# Nanobody variants against a DUF721 domain-containing protein

Target, a DUF721 domain-containing protein from the Bacteroidota/Chlorobiota group: MPADGPRPLGEVLKEVIDELGVQEEVDEARVVETWASLAGEKINSVTESAWMKGSTLYVKITSAAWRQELHMNRRKWRDRLNGALEAELVDEIVFR

Starting nanobody, numbered sequentially along the chain: EVQLVESGGGLVQAGGSLRLSCVASGIDVEDALLAWYRQPPGNERDWVATIGTAVIDYADSVKGRFTVSRDNAKNTLYLQMNSLEPEDTATYYCWDILNDIWGQGTLVTVSS

Modelled complex:
């Protein structure tokens, strides 16, 4: 909506921040959902949670052996994830 | 370029054994994360077993009866199935998890 006359900088800045926040939340949801789709049934069965912090996807794995297996291939998983997203949304995957 | 070809399926009586093979090309099975899945008639694909560098894991329904292994010289993944039950009747698939490549499947029928 165009404003009637000049708008305070704080008001305009808040609207931009709110829109960026919504887009970030949508992107983070897409990342988490796409990871679950790629990982498949078994890896999901040993996954406690997954979330984004910045451009890093954190995946909490309940099995030490699976955590090591996933960690060794973390860059291939990242590249495959970004490929499926058709965007470079994830710089790093951390398996905890 | 990755290809997986299953073989070794067939008809077997309950209590019997079969060994399935999955011959790989385009990857080295030594370094791969590979799984066996099965699809019973009219049902969804179910996870059976997985083998990787750090993991060897089995579905509860097959633990103690099935063994996954690989022969790096033949670039082949195996599934040794012992003490077969009619409920094990399914088409069995191998899956390269990291490349998302499936084989065409091999049918196992276990008669009572």
């Amino acid at each position: 909506m165009p404003a009637d006359g000049p708008r305070p900088l704080g008001e305009v800045l808040k609207e931009v921040i709110d829109e960026l926040g919504v887009q970030e939340e949508v992107d983070e949801a897409r990342v988490v959902e796409t990871w679950a789709s790629l990982a498949g049934e078994k890896i999901n069965s040993v996954t406690e949670s997954a979330w984004m912090k910045g451009s890093t996807l954190y995946v909490k794995i309940t099995s030490a052996a699976w955590r090591q297996e996933l960690h060794m291939n973390r860059r291939k998983w990242r590249d495959r994830l970004n490929g499926a997203l058709e965007a470079e949304l994830v710089d790093e995957i951390v398996f905890r | 370029e990755v290809q997986l070809v299953e073989s070794g399926g067939g008809l077997v009586q309950a209590g019997g054994s079969l060994r399935l093979s999955c011959v790989a090309s385009g990857i080295d099975v030594e370094d791969a994360l590979l799984a066996w899945y099965r699809q019973p008639p009219g049902n969804e694909r179910d996870w059976v077993a997985t083998i990787g560098t750090a993991v060897i894991d089995y579905a509860d329904s097959v633990k103690g009866r099935f063994t996954v292994s690989r022969d790096n010289a033949k670039n082949t993944l195996y599934l040794q199935m012992n003490s077969l039950e009619p409920e094990d009747t399914a088409t069995y698939y191998c899956w390269d998890i990291l490349n998302d490549i499936w084989g065409q499947g091999t049918l196992v029928t276990v008669s009572s």

All structures here were modelled, and every effect on binding comes from a computed interface score rather than an experiment.

## Threonine 50 to valine and glycine 52 to arginine

In the binder's CDR2, Thr50 rested against the target's Trp66, and Gly52 grazed its Glu69. Mutating both gave a large predicted loss against the starting design, which remained the reference. No reliable pose emerged, and the two mutations' effects could not be separated.

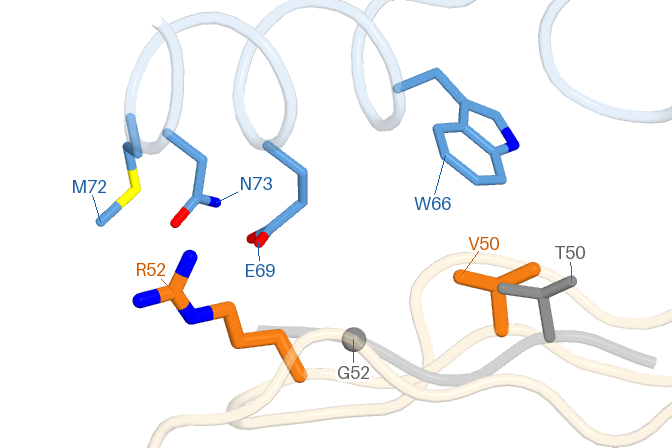
Binder mutations threonine 50 to valine and glycine 52 to arginine near target Trp66 and Glu69, with old side chains gray, new ones orange and target residues blue. Only one of the repeated predictions is pictured each time, with dashes for its possible hydrogen bonds; the text goes by what most predictions agree on, which may be fewer bonds.

## Isoleucine 97 to tryptophan

Ile97 in CDR3 lay against target Trp77, and its backbone hydrogen-bonded to Arg80. Tryptophan was predicted to weaken binding and was dropped. It kept those contacts, reached target Ile43 and hydrogen-bonded to the Ala39 backbone, but the large ring may have fitted poorly between the helices.

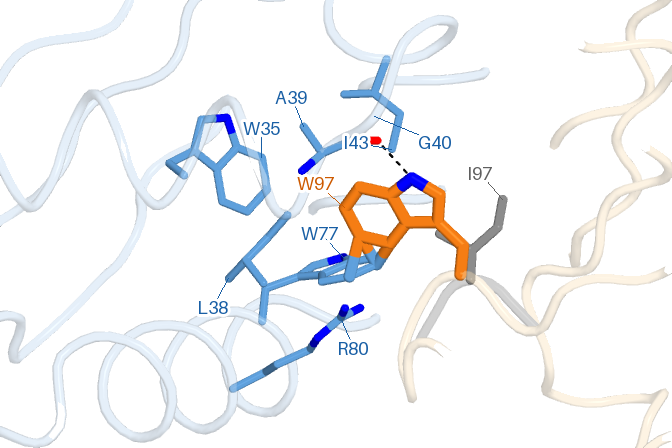
Isoleucine 97 to tryptophan, with target Ala39, Ile43, Trp77 and Arg80.

## Leucine 98 to tyrosine

Leu98, also in CDR3, contacted the target's Asn73 and Trp77. The tyrosine variant was inferior by the score, so leucine stayed. Tyr98 held both neighbours and added a hydrogen bond to Asn73, leaving the loss unexplained by its contacts.

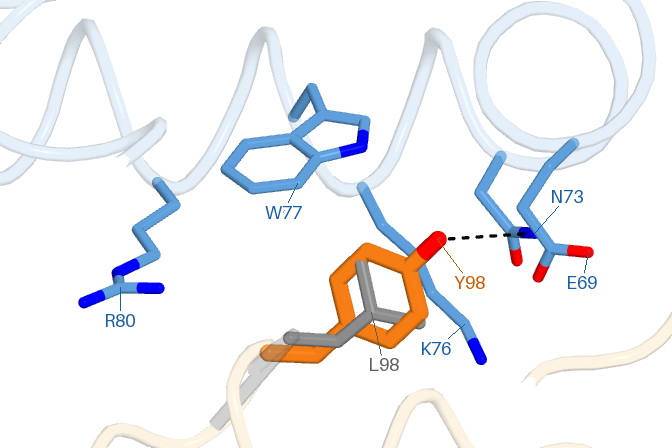
Leucine 98 to tyrosine, with target Asn73 and Trp77.

## Threonine 50 to phenylalanine

The binder's Thr50 touched only target Trp66. Phenylalanine brought a predicted gain, and this variant became the reference. Its ring contacted Lys42 as well as Trp66, probably covering nonpolar surface on the lysine stem and indole that the short threonine had left open.

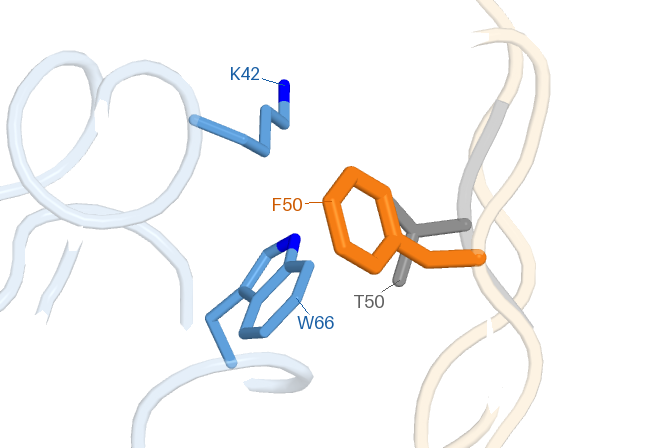
Threonine 50 to phenylalanine, with target Lys42 and Trp66.

## Glycine 52 to arginine

Gly52 made only glancing contact with target Glu69. Arginine alone was predicted to destabilize the complex severely and was rejected. The model found no dependable pose, suggesting that a long side chain lacked room here despite the nearby opposite charge. This mutation could by itself account for the first variant's loss.

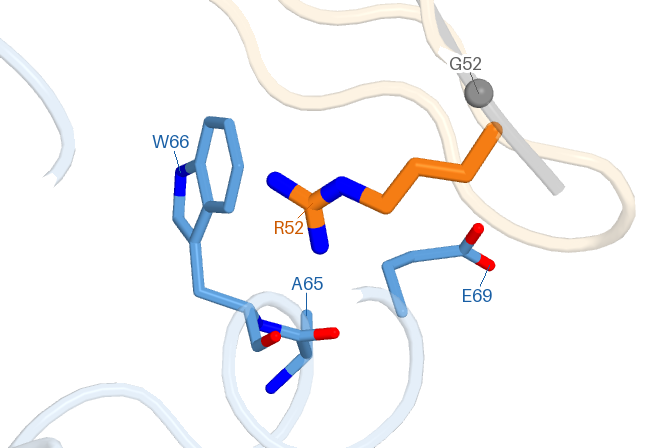
Glycine 52 to arginine, with target Ala65, Trp66 and Glu69.

## Phenylalanine 50 to leucine

Phe50 sat against the target's Lys42 and Trp66. Leucine was inferior by the score and was not kept. It touched the same residues, but the hydrogen bonds from the binder's Val55 backbone to Glu69 and from its Asp57 to Trp66 disappeared. The aromatic ring may have helped hold CDR2 in position.

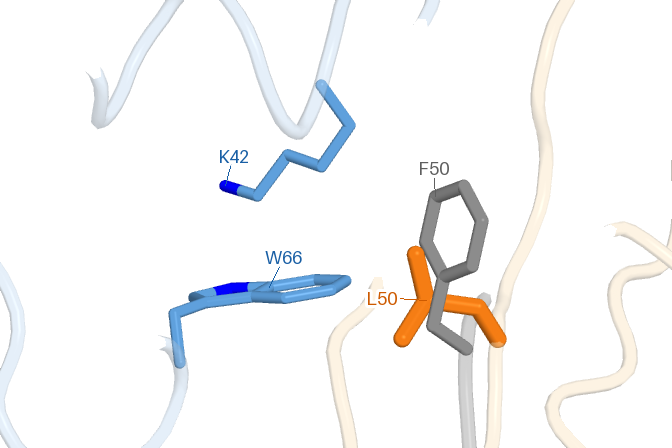
Phenylalanine 50 to leucine, with target Lys42 and Trp66.

## Aspartate 57 to asparagine and aspartate 100 to serine

Asp57 in CDR2 lay against target Lys42, formed a salt bridge with it and hydrogen-bonded to Trp66, while Asp100 in CDR3 touched Arg80. A large predicted loss ruled out the pair. The pose became uncertain, possibly because both mutations removed a negative charge facing a basic target residue.

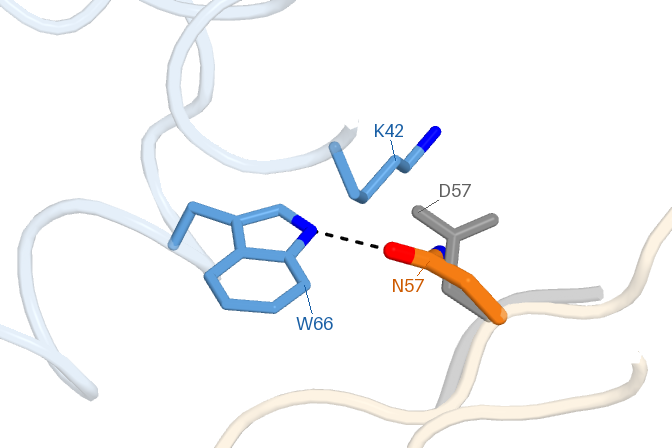
Aspartate 57 to asparagine, with target Lys42 and Trp66.

## Leucine 33 to tyrosine and valine 55 to tyrosine

Leu33 in CDR1 and Val55 in CDR2 both contacted target Trp66 and Glu69. Val55 also touched Ala65 and made a backbone hydrogen bond to Glu69. The double mutant was far inferior by the score and was discarded. It had no trustworthy pose, perhaps because two bulky rings crowded the same stretch of helix.

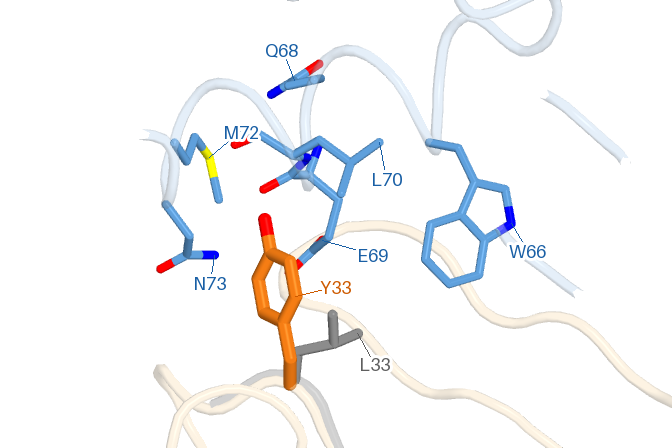
Leucine 33 to tyrosine, with the variant laid onto the reference pose near target Trp66 and Glu69.

## Leucine 33 to phenylalanine

The binder's Leu33 leaned on the target's Trp66 and Glu69. Phenylalanine left predicted binding about unchanged, and leucine was retained. The ring met the same partners, while binder Asp57 lost its packing against Lys42. An aromatic residue thus seemed tolerable here, without offering an advantage.

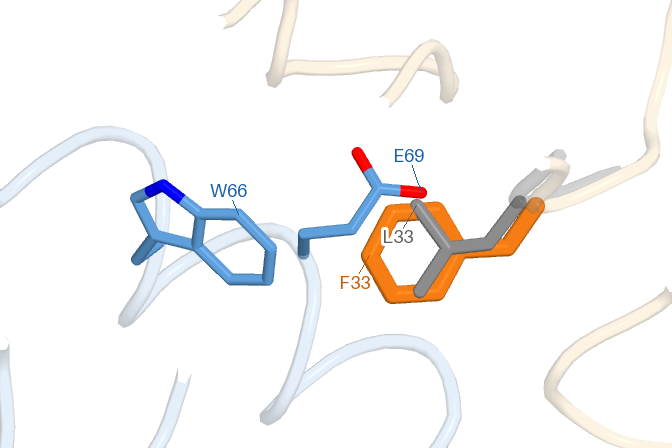
Leucine 33 to phenylalanine, with target Trp66 and Glu69.

## Alanine 54 to tyrosine and leucine 98 to glycine

Ala54 in CDR2 touched target Gln68 and Glu69, hydrogen-bonding to the latter through its backbone. In the reference, Leu98 contacted target Asn73, Lys76 and Trp77. Together the mutations were predicted to weaken binding, and neither was kept. Tyr54 additionally reached Ala65 and Met72, but Gly98 only brushed Lys76. The lost leucine packing was a plausible cause, though the tyrosine may also have contributed.

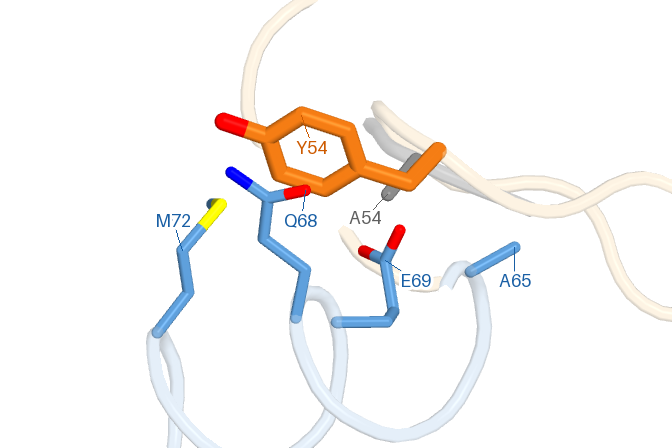
Alanine 54 to tyrosine, with target Ala65, Gln68, Glu69 and Met72.

## Alanine 54 to leucine

Ala54 sat beside the target's Gln68 and Glu69, with a backbone hydrogen bond to Glu69. Leucine produced a predicted loss, so alanine stayed. Leu54 kept these interactions and reached Met72, but the binder's Leu33 lost contact with Glu69. The added bulk may have disturbed the neighbouring packing.

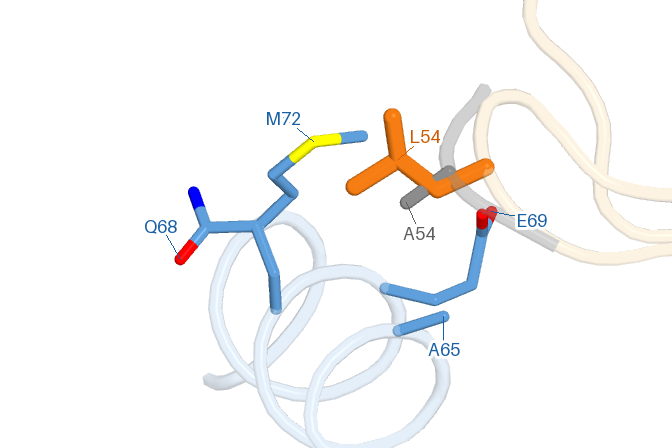
Alanine 54 to leucine, with target Gln68, Glu69 and Met72.

## Threonine 53 to arginine and aspartate 100 to phenylalanine

Thr53 in CDR2 touched target Met72 and made a backbone hydrogen bond to Glu69, while Asp100 lay against Arg80. The combination was superior by the score and became the reference. Arg53 reproduced the threonine's contacts, and Phe100 met Leu38 as well as Arg80, although the binder's Ile97 lost its backbone hydrogen bond to Arg80. Extra nonpolar contact at position 100 could explain the gain, but neither mutation was tested alone.

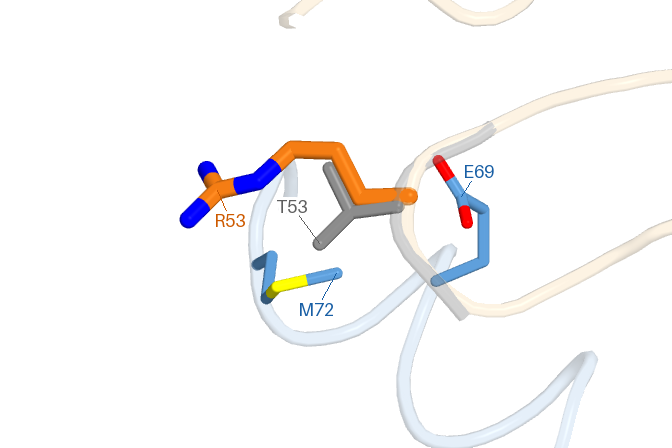
Threonine 53 to arginine, with target Glu69 and Met72.

## Glycine 52 to leucine and asparagine 99 to leucine

Gly52 skimmed target Glu69, and Asn99 in CDR3 scarcely reached Arg80. The two leucines were predicted to weaken binding greatly and were dropped. Leu52 pressed against Ala65, Trp66 and Glu69, whereas Leu99 made no lasting contact. The binder's Ala54 lost its Gln68 contact and its hydrogen bond to Glu69. An unfavourable approach of framework Asp46 to target Glu41 also vanished. Crowding at position 52 would fit the arginine results, though Leu99 may have shared responsibility.

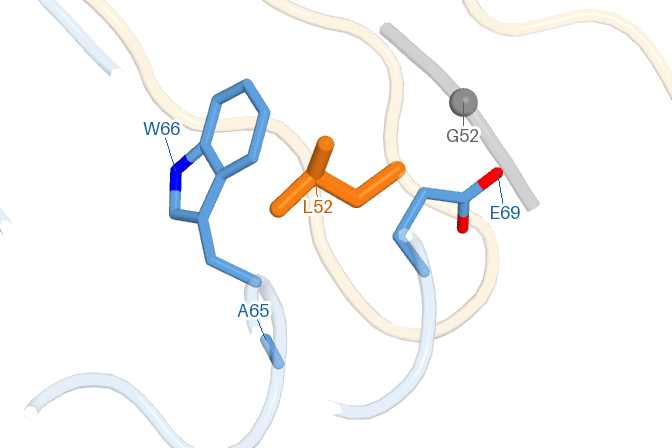
Glycine 52 to leucine, with target Ala65, Trp66 and Glu69.

## Aspartate 57 to glutamine

Asp57 paired its charge with target Lys42 and accepted a hydrogen bond from Trp66. Glutamine was predicted to destabilize the complex and was not adopted. It hydrogen-bonded to both residues but lost the salt bridge and packing with Lys42, suggesting that a neutral amide could not fully replace the carboxylate.

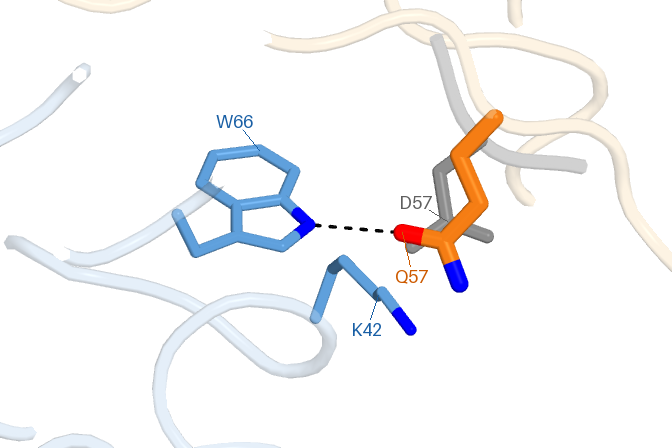
Aspartate 57 to glutamine, with target Lys42 and Trp66.

## Aspartate 57 to glycine

The same aspartate linked the target's Lys42 and Trp66. With glycine the predicted loss was large, and the reference stood. Gly57 had no stable contact, and the binder's framework Trp47 came away from Lys42. A new backbone hydrogen bond from Leu98 to target Arg80 and relief of the Asp46–Glu41 repulsion did not compensate. Losing hydrogen bonding along with the charge probably explained why glycine fared worse than glutamine.

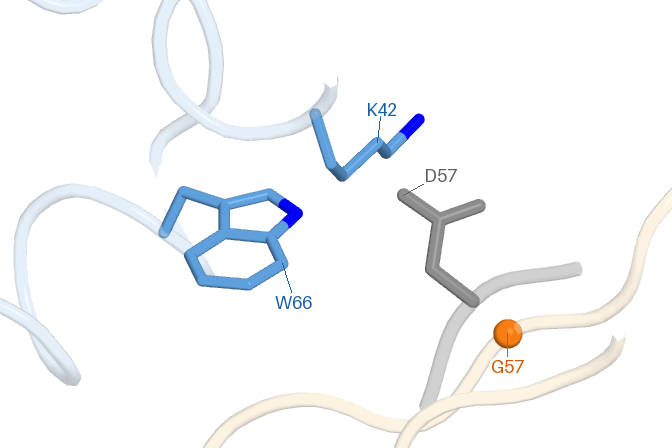
Aspartate 57 to glycine, with target Lys42 and Trp66.

## Leucine 98 to isoleucine and phenylalanine 100 to tyrosine

Leu98 contacted target Asn73, Lys76 and Trp77, and Phe100 contacted Leu38 and Arg80. The variant was about level with the reference by the score and was not carried forward. Ile98 kept the leucine's partners and added a backbone hydrogen bond to Arg80, while Tyr100 touched Arg80 but not Leu38. These changes may have offset each other, or each may have mattered little.

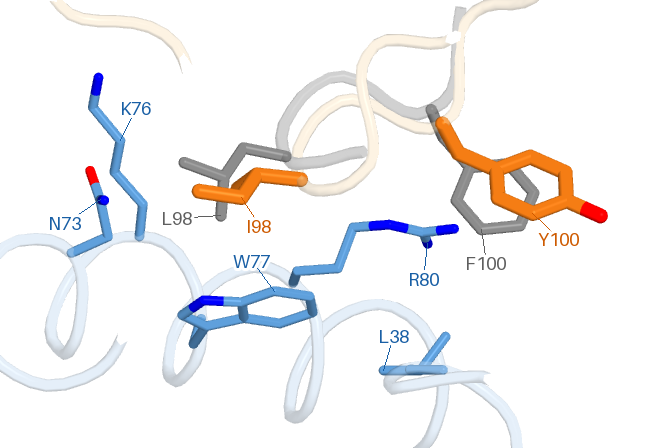
Leucine 98 to isoleucine and phenylalanine 100 to tyrosine, with target Leu38, Asn73, Lys76, Trp77 and Arg80.

## Alanine 54 to threonine

Ala54 touched target Gln68 and Glu69 and bonded to Glu69 through its backbone. Threonine made no appreciable difference to predicted binding, so alanine remained. Thr54 added hydrogen bonds to Glu69 and the Ala65 backbone but no longer packed against Glu69. The new bonds may only have repaid the cost of taking the hydroxyl out of water.

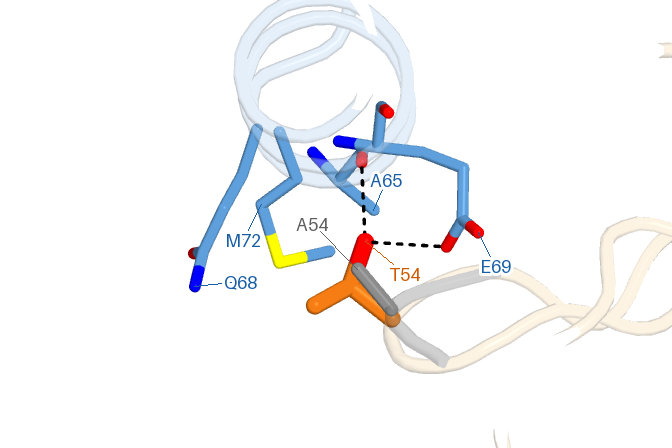
Alanine 54 to threonine, with target Ala65, Gln68 and Glu69.

## Glycine 52 to arginine and valine 55 to isoleucine

Gly52 lay at the edge of contact with target Glu69. Val55 rested on Ala65, Trp66 and Glu69, with a backbone hydrogen bond to Glu69. This pair was far inferior by the score and was rejected. No convincing pose was found, as with Arg52 alone, so the variant revealed little about isoleucine at position 55.

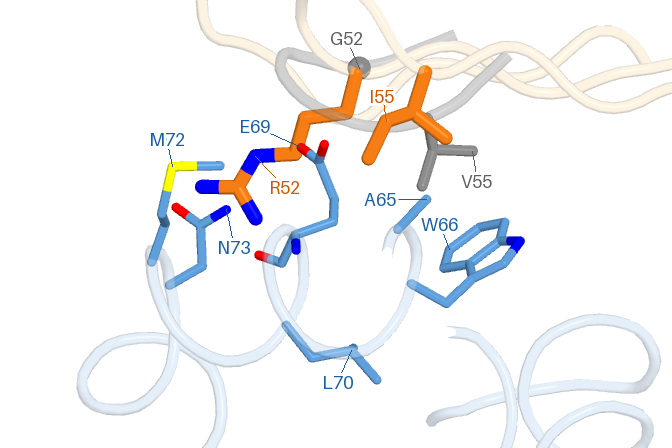
Glycine 52 to arginine and valine 55 to isoleucine, with the variant laid onto the reference pose near target Ala65, Trp66 and Glu69.

## Isoleucine 97 to valine

In the reference, Ile97 contacted only target Trp77. Valine was predicted to strengthen binding and was adopted. It kept that contact and added none, so the contacts did not explain the gain. Together with the tryptophan result, it suggested that a compact side chain fitted this spot more easily.

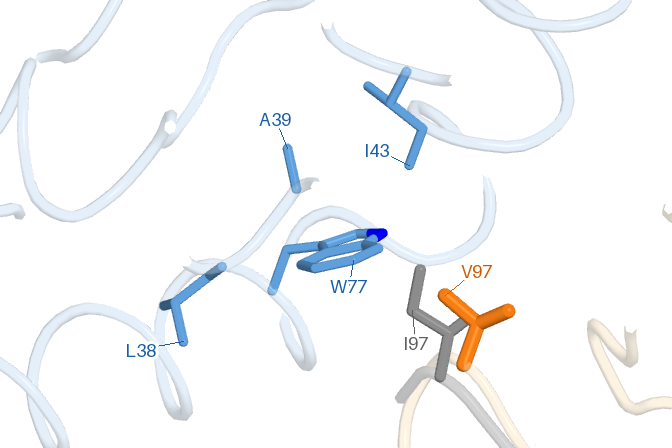
Isoleucine 97 to valine, with target Leu38, Ala39, Ile43 and Trp77.

## The resulting design

Sequence of the best design: EVQLVESGGGLVQAGGSLRLSCVASGIDVEDALLAWYRQPPGNERDWVAFIGRAVIDYADSVKGRFTVSRDNAKNTLYLQMNSLEPEDTATYYCWDVLNFIWGQGTLVTVSS

It carried threonine 50 to phenylalanine, threonine 53 to arginine, isoleucine 97 to valine and aspartate 100 to phenylalanine. It was far superior to the starting design by the score, and its interface was modelled with confidence.

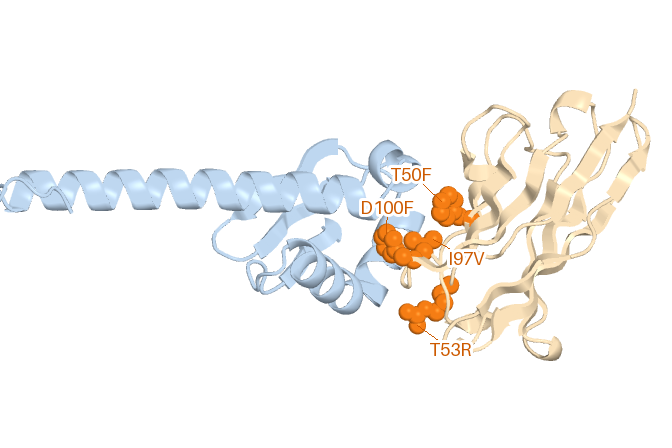
The whole final complex, with the target pale blue, the binder pale orange and side chains that differ from the start as orange spheres.

## What the predictions favor for this target

On this helical surface, the predictions favored an aromatic residue at binder position 50 and an aspartate at 57, both engaging target Lys42 and Trp66. Binder Trp47, Leu33 and Val55 supplied the surrounding nonpolar packing. The backbone of binder residues 53 to 55 hydrogen-bonded to target Glu69, and this loop did best with glycine at 52 and a small residue, alanine or threonine, at 54.

In CDR3, they favored compact aliphatic side chains against target Trp77: valine at 97 and leucine, or possibly isoleucine, at 98. Phe100 against target Leu38 and Arg80, and Arg53 against Met72, were supported only as a pair.

The predictions argued against large side chains at binder positions 52, 54 and 97, tyrosine at 98, paired tyrosines at 33 and 55, and removing the charge at 57. Additional contacts or hydrogen bonds often brought no predicted gain, especially where existing interactions were lost.